Student: The target is a DNA binding HTH domain-containing protein from Acidobacteriota.

Target sequence: MKQRSADDGVPEDATGDLGDRLDQLVRHLVSQGVSLAQARRIFERQFILASLQLNQGNLSRSATSLGIHRNTLRTKVDALRIQSSEYRPSSKRNRSK

Starting binder: SPPTATLEQLTAYVFEAAFIYPLVKRTGDPEGIRLLSRLLSLLEEGDGPPAAEVRRASRELRRWYRRVAAYLEEAEEEEEAARRRAA

Here is the predicted structure of the unmutated complex.
């Protein structure tokens, strides 16, 4: 039939409910003055992080997944201050008793 | 008093949730639904939820995302390899 917007307490439609809640949250951020530039920077960071995580920090594979050149990705990673080492095990440190 | 999440932090978490949502929808995984719902509930609190609670919920959701995304990537690679063997 049609979608009821009363998305409360119906487990089978839980993913649709989550989508509606997300849409409302985004609209709220816009109403609070979040600029397009801020939003773009935040989205870009999230896409880059997700791609790096999926590719274990490999920039070339990440760039391919993102549909951009490797040099472009490196520039974005540097500008966003993302440390590729965050996606590799780091055991050096934690000995500051 | 514990610090509350700033508007920029809330924005980042909302966009993180929006980025992860397609996988939750695609899989229908009950744990993903629960984790995303928990994060959204915190973000829907209008008085700036405690930053530490939001960060923890985000971390749990991201951990789920990485695990499931890696699983799906492996499954896709196995399907492609099987198609190459069948050809």
């Amino acid at each position: 039939m049609k979608q009821r917007s009363a998305d409360d307490g119906v487990p089978e439609d839980a993913t649709g409910d989550l989508g509606d809640r997300l849409d409302q949250l985004v609209r709220h951020l816009v109403s609070q003055g979040v600029s397009l530039a801020q939003a773009r920077r935040i989205f870009e960071r999230q896409f880059i992080l997700a791609s790096l995580q999926l590719n274990q920090g490999n920039l070339s594979r990440s760039a391919t997944s993102l549909g951009i050149h490797r040099n472009t990705l490196r520039t974005k990673v540097d500008a966003l201050r993302i440390q590729s080492s965050e996606y590799r095990p780091s055991s050096k440190r934690n000995r500051s008793k | 008093s514990p610090p509350t999440a700033t508007l920029e932090q809330l924005t980042a978490y909302v966009f993180e949730a929006a980025f992860i949502y397609p996988l939750v929808k695609r899989t229908g995984d009950p744990e993903g639904i629960r984790l995303l719902s928990r994060l959204l509930s915190l973000l829907e609190e209008g008085d700036g939820p405690p930053a530490a609670e939001v960060r923890r919920a985000s971390r749990e959701l991201r951990r789920w995302y990485r695990r499931v995304a890696a699983y799906l990537e492996e499954a896709e690679e196995e399907e492609e390899a099987a198609r190459r063997r069948a050809a």

All structures and binding effects here are computed, and none has been checked by experiment.

What does Glu8Thr + Ala70Lys do to the binder? Glu8 grazes target Ile42, and Ala70 grazes target Leu54.

Tutor: Predicted binding is about the same, so the starting design remains our reference. Thr8 still grazes Ile42, Lys70 has no lasting contact, and binder Arg66 loses its packing on target Gln53. These contacts seem to contribute little.

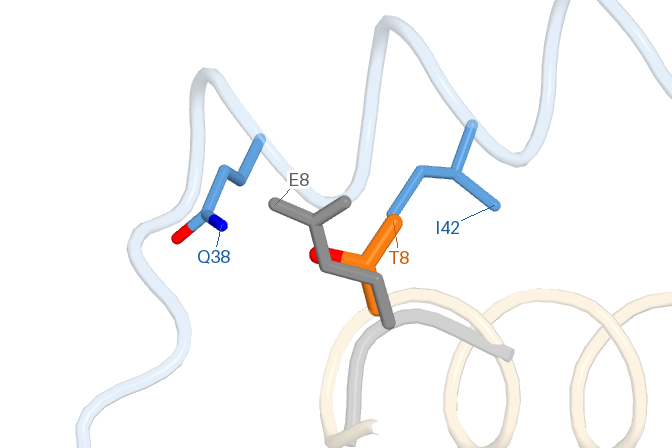
Glu8Thr near target Gln38 and Ile42, with the old side chain gray, the new one orange and target residues blue. Here and below, any dashes link polar atoms that lie close in one sampled model; the discussion ignores those that don't recur across predictions.

Student: And Glu16Val + Ala17Leu + Tyr21His? Glu16 and Ala17 brush target Gln46 and Leu22, respectively. Tyr21 hydrogen-bonds to the backbone of target Thr15 and rests against Thr15, Leu18, Gly19 and Leu22.

Tutor: This mutant comes out far behind in the prediction, with no reliable binding arrangement. Losing the well-connected tyrosine is a plausible cause, though the other mutations may contribute.

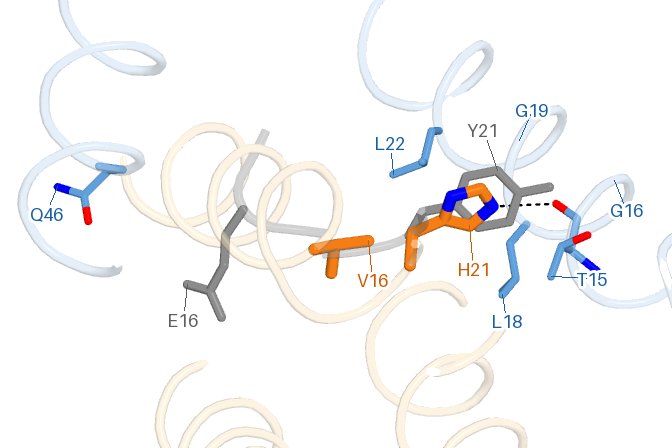
Tyr21His and Glu16Val with target Thr15, Leu18, Leu22 and Gln46.

Student: What about Leu7Trp + Phe15Trp? Leu7 lies against target Gln32 and Val34, and Phe15 against target Ala39, Ile42 and Phe43.

Tutor: Predicted binding is weaker. Both tryptophans keep those partners, while Trp7 adds target Leu29 and Trp15 adds target Val26. The contacts don't explain the decline; perhaps the larger rings fit less comfortably.

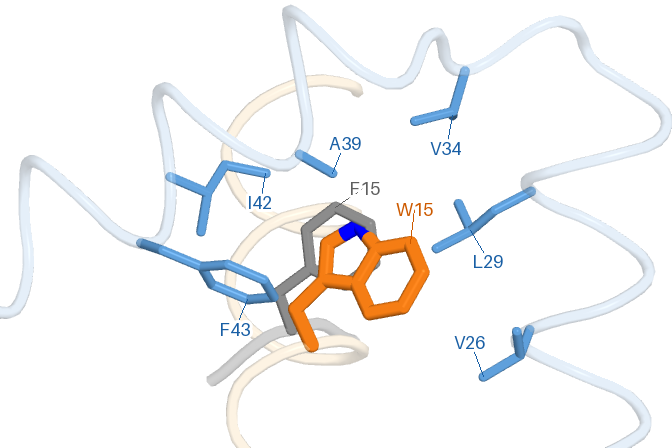
Phe15Trp among target Val26, Ala39, Ile42 and Phe43.

Student: How does Val14Met + Glu44Gln fare? Val14 touches target Leu25 and Leu29. Glu44 also touches Leu25 and forms a salt bridge with target Arg21.

Tutor: It is predicted to bind more weakly, and its placement is uncertain. Methionine may crowd the leucines, or neutral glutamine may be a poorer partner for the arginine.

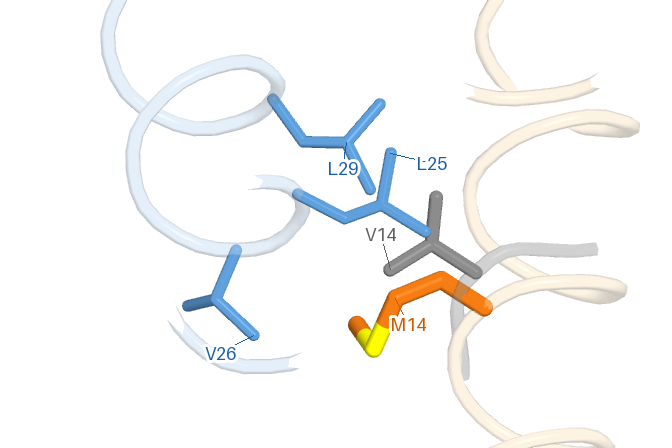
Val14Met beside target Leu25, Val26 and Leu29.

Student: Next is Leu43Asn + Tyr65Phe + Arg66Ser. Leu43 meets target Leu25. In the binder's third helix, Tyr65 skims target Ala50 and Leu54, and Arg66 leans on target Gln53.

Tutor: It comes out behind in the prediction. Asn43 still meets Leu25, but Phe65 and Ser66 only skim the target, and binder Leu40 shifts from target Leu22 to Leu25. A polar amide against leucine may be part of the cost.

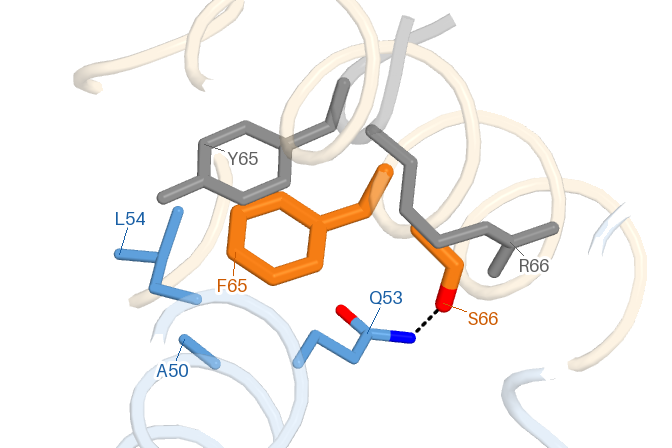
Arg66Ser and Tyr65Phe near target Ala50, Gln53 and Leu54.

Student: And Leu39Phe + Ser41Asp + Glu76Asp? Of these, only Ser41 has a steady contact, a hydrogen bond to target Arg21.

Tutor: Predicted binding is essentially unchanged, so the reference stays. Asp41 forms a salt bridge with Arg21, the other two remain off the interface, and binder Leu10 gains target Leu29. With binder Glu44 already pairing with Arg21, another acid may add little.

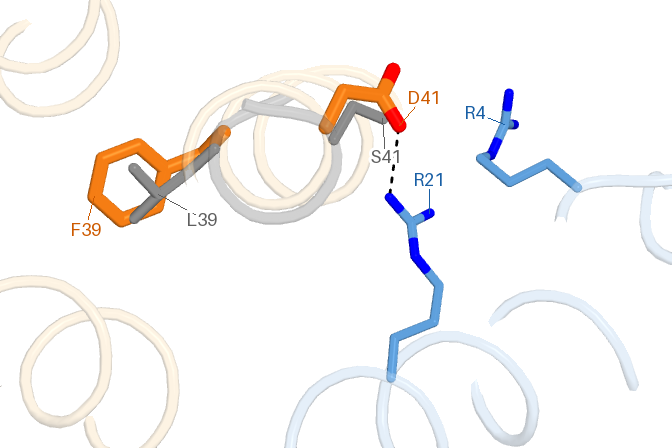
Ser41Asp and Leu39Phe with target Arg4 and Arg21.

Student: What happens with Glu8Leu + Leu36Lys? Glu8 lightly touches target Ile42, while Leu36, in the second helix, sits against target Leu18.

Tutor: Predicted binding is far weaker, with no dependable model of the complex. Placing a charge against hydrophobic Leu18 is the likelier problem, although it isn't tested alone.

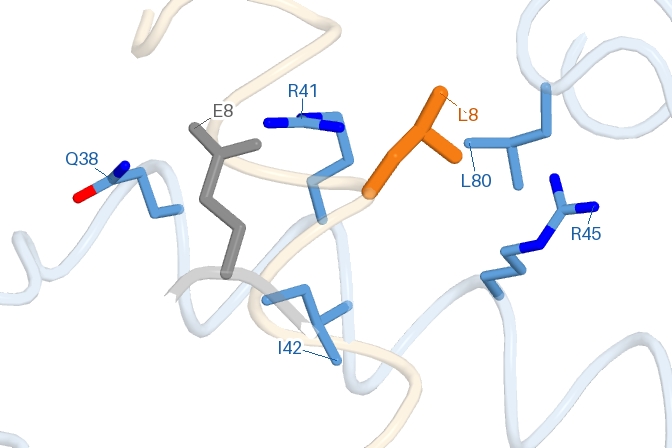
Glu8Leu, overlaid on the reference pose, near target Gln38, Arg41, Ile42 and Arg45.

Student: Consider Ser37Glu + Leu40Tyr + Ser41Trp. Both serines hydrogen-bond to target Arg21, and Leu40 nestles among target Leu18, Arg21 and Leu22.

Tutor: That mutant falls far behind in the prediction and cannot be placed with confidence. Enlarging all three side chains could crowd the surface around Arg21.

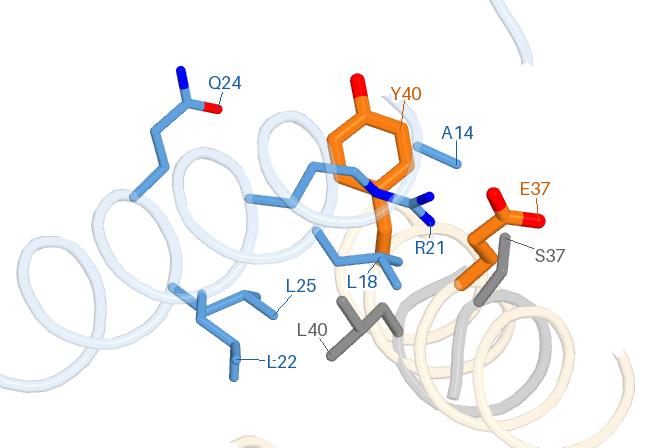
Leu40Tyr and Ser37Glu, overlaid on the reference pose, with target Leu18, Arg21, Leu22 and Leu25.

Student: What about Gly28Arg + Tyr65Trp + Glu73Arg? Gly28, in a loop, has no steady partner. Tyr65 skims target Ala50 and Leu54, and Glu73 skims Leu54.

Tutor: It is predicted to bind more tightly and becomes the reference. Trp65 packs against Ala50 and Leu54, and Arg28 brushes target Val10, Pro11, Glu12 and Thr15. Arg73 has no lasting contact, and binder Ile33 loses target Ala14. The broader ring may cover the nonpolar patch better, but no single mutation can take the credit.

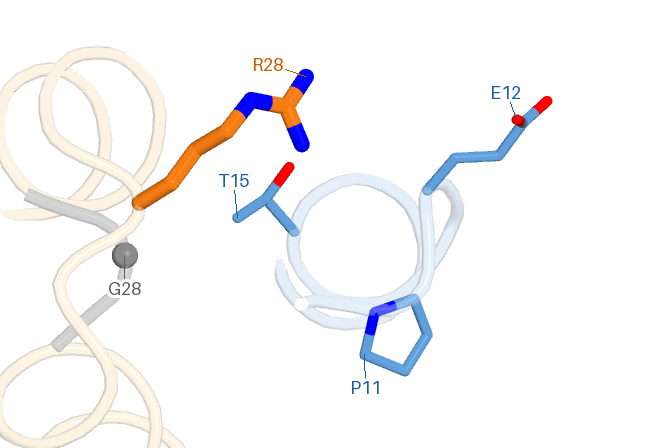
Gly28Arg near target Pro11, Glu12 and Thr15.

Student: From there, what does Phe15Tyr + Ile33Met do? Phe15 contacts target Ala39, Ile42 and Phe43, and Ile33 contacts target Val10, Thr15 and Leu18.

Tutor: Predicted binding is weaker. Tyr15 keeps the same partners, Met33 trades target Val10 for Ala14, and binder Glu8 loses its packing on Ile42. The added hydroxyl may be unwelcome in a nonpolar site, though methionine could also be responsible.

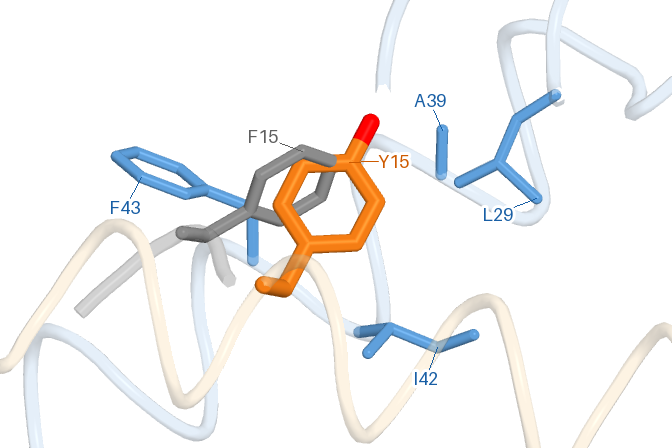
Phe15Tyr among target Leu29, Ala39, Ile42 and Phe43.

Student: And Leu36Trp alone, where the leucine touches target Leu18?

Tutor: It is predicted to bind more weakly. Trp36 reaches target Leu22 as well as Leu18, and some packing appears elsewhere. However, binder Tyr21 and Ile33 lose packing on target Thr15 and Leu18, respectively, and binder Ser37 loses a hydrogen bond to target Arg21. The bulky ring seems to displace its neighbors.

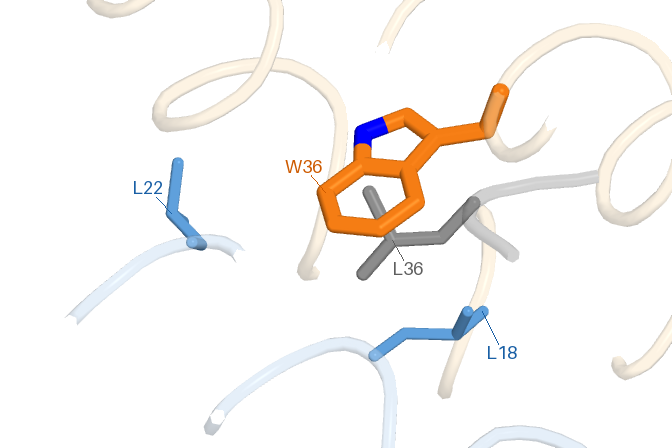
Leu36Trp beside target Leu18 and Leu22.

Student: How about Leu7Tyr + Phe15Ile + Leu36Asp? On the target, Leu7 meets Gln32 and Val34, Phe15 meets Ala39, Ile42 and Phe43, and Leu36 meets Leu18.

Tutor: It comes out far behind in the prediction, without a trustworthy pose. The causes can't be separated, but lysine, tryptophan and aspartate at binder position 36 all accompany setbacks, suggesting a preference for moderate size and no charge.

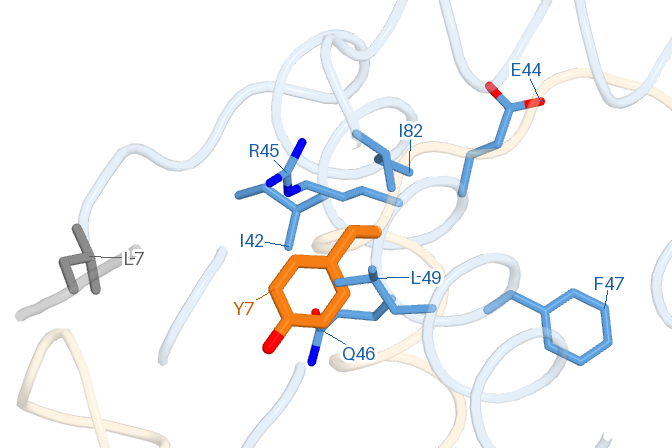
Leu7Tyr, overlaid on the reference pose, with target Ile42, Arg45, Gln46 and Phe47.

Student: And Phe19Asp + Tyr21Glu + Ile33Met? Phe19 rests on target Phe43 and Phe47. Tyr21 and Ile33 both engage the region around target Thr15 and Leu18.

Tutor: Predicted binding is much weaker, and the model finds no convincing arrangement. Replacing two aromatic rings with acids probably removes packing and leaves charges facing hydrophobic surfaces.

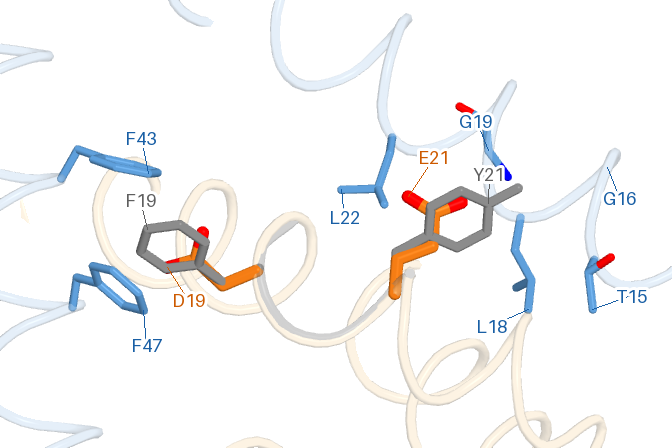
Tyr21Glu and Phe19Asp, overlaid on the reference pose, with target Thr15, Leu18, Phe43 and Phe47.

Student: What does Ala5Leu + Glu76Asp do? Neither Ala5, in a loop, nor Glu76, in the third helix, steadily touches the target.

Tutor: It comes out ahead in the prediction and is the new reference. Neither new residue makes steady contact either. Elsewhere, binder Leu10, Val14 and Ala18 gain target Leu29, Val26 and Leu22, respectively, while binder Leu40 loses Leu22. The first helix may settle differently, but the contacts offer no direct explanation.

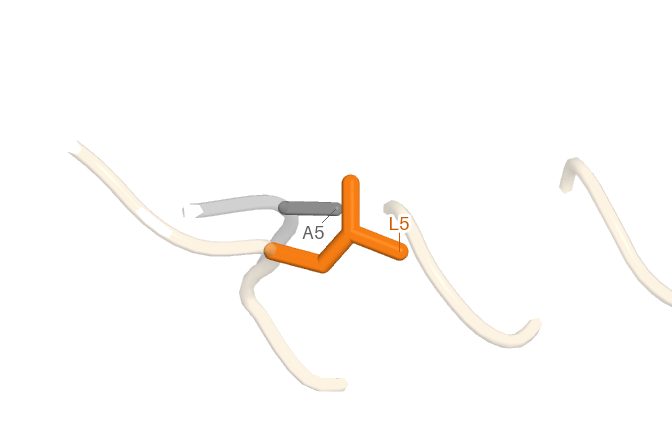
Ala5Leu, with no target residue close enough to be drawn.

Student: And Leu7Trp + Glu44Val? Leu7 touches target Gln32 and Val34, while Glu44 pairs with target Arg21 and touches target Leu25.

Tutor: Predicted binding is weaker. Trp7 adds target Leu29, and Val44 keeps Leu25 but loses the salt bridge. Binder Glu8, Leu10 and Ala12 lose contacts, while Thr11 and Leu40 gain some. Both Trp7 and removal of this acid appear in earlier setbacks, so either could matter.

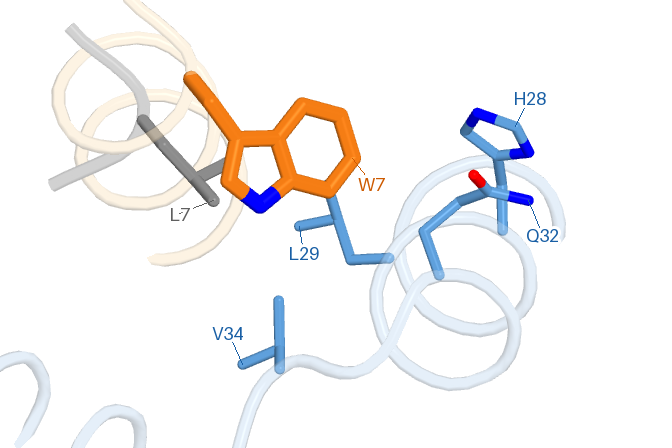
Leu7Trp near target His28, Leu29, Gln32 and Val34.

Student: What about Phe19Met? In this reference, the ring lies against target Phe47 and Ala50.

Tutor: It is predicted to bind more tightly and becomes the reference. Met19 contacts target Phe43, Gln46 and Phe47, although binder Val14 and Arg66 lose target Val26 and Leu54, respectively. A flexible, nonpolar chain may follow this surface better than a rigid ring.

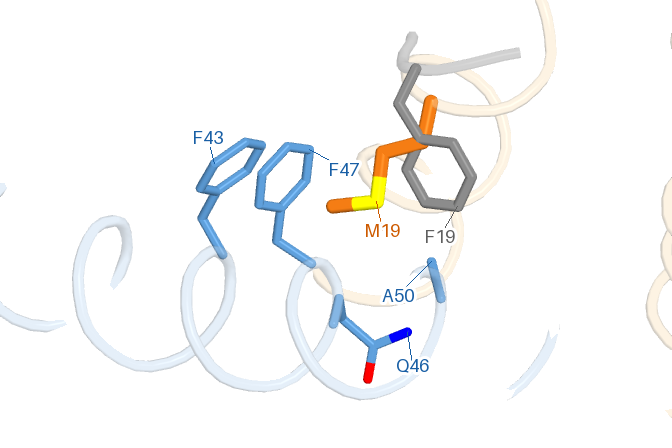
Phe19Met among target Phe43, Gln46, Phe47 and Ala50.

Student: Which design is best overall?

Tutor: This one, with predicted binding far stronger than at the start. It carries Ala5Leu + Phe19Met + Gly28Arg + Tyr65Trp + Glu73Arg + Glu76Asp.

Final sequence: SPPTLTLEQLTAYVFEAAMIYPLVKRTRDPEGIRLLSRLLSLLEEGDGPPAAEVRRASRELRRWWRRVAAYLREADEEEEAARRRAA

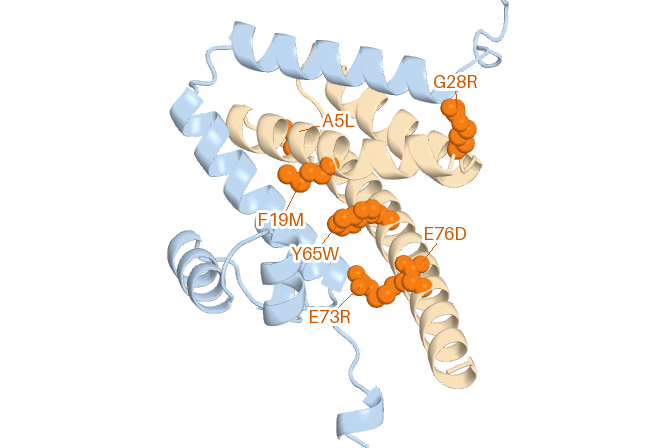
The final complex, with the target pale blue, the binder pale orange and side chains that differ from the start as orange spheres.

Student: So what does this target want from a binder?

Tutor: The predictions favor a closely fitted hydrophobic face. On the binder's first helix, that means aliphatic Leu7 and Val14, aromatic Phe15, flexible Met19, and Tyr21 with its hydrogen bond to the target backbone. On the second, Leu36, Leu40 and Leu43 cover target leucines, while polar Ser37 and Ser41 and acidic Glu44 surround target Arg21.

Binder Trp65, Arg28 and Arg73 are favored as a group. In the final model, the ring covers target Ala50, Gln53 and Leu54, and the arginines hydrogen-bond to target Thr15 and Asn55, though Arg73 lies near the like charge of target Arg61.

The predictions argue against charges on the hydrophobic face, extra bulk at binder positions 7, 15, 36 and 40, and removing the acid at 44. The evidence is most direct at positions 19 and 36, the only ones mutated alone.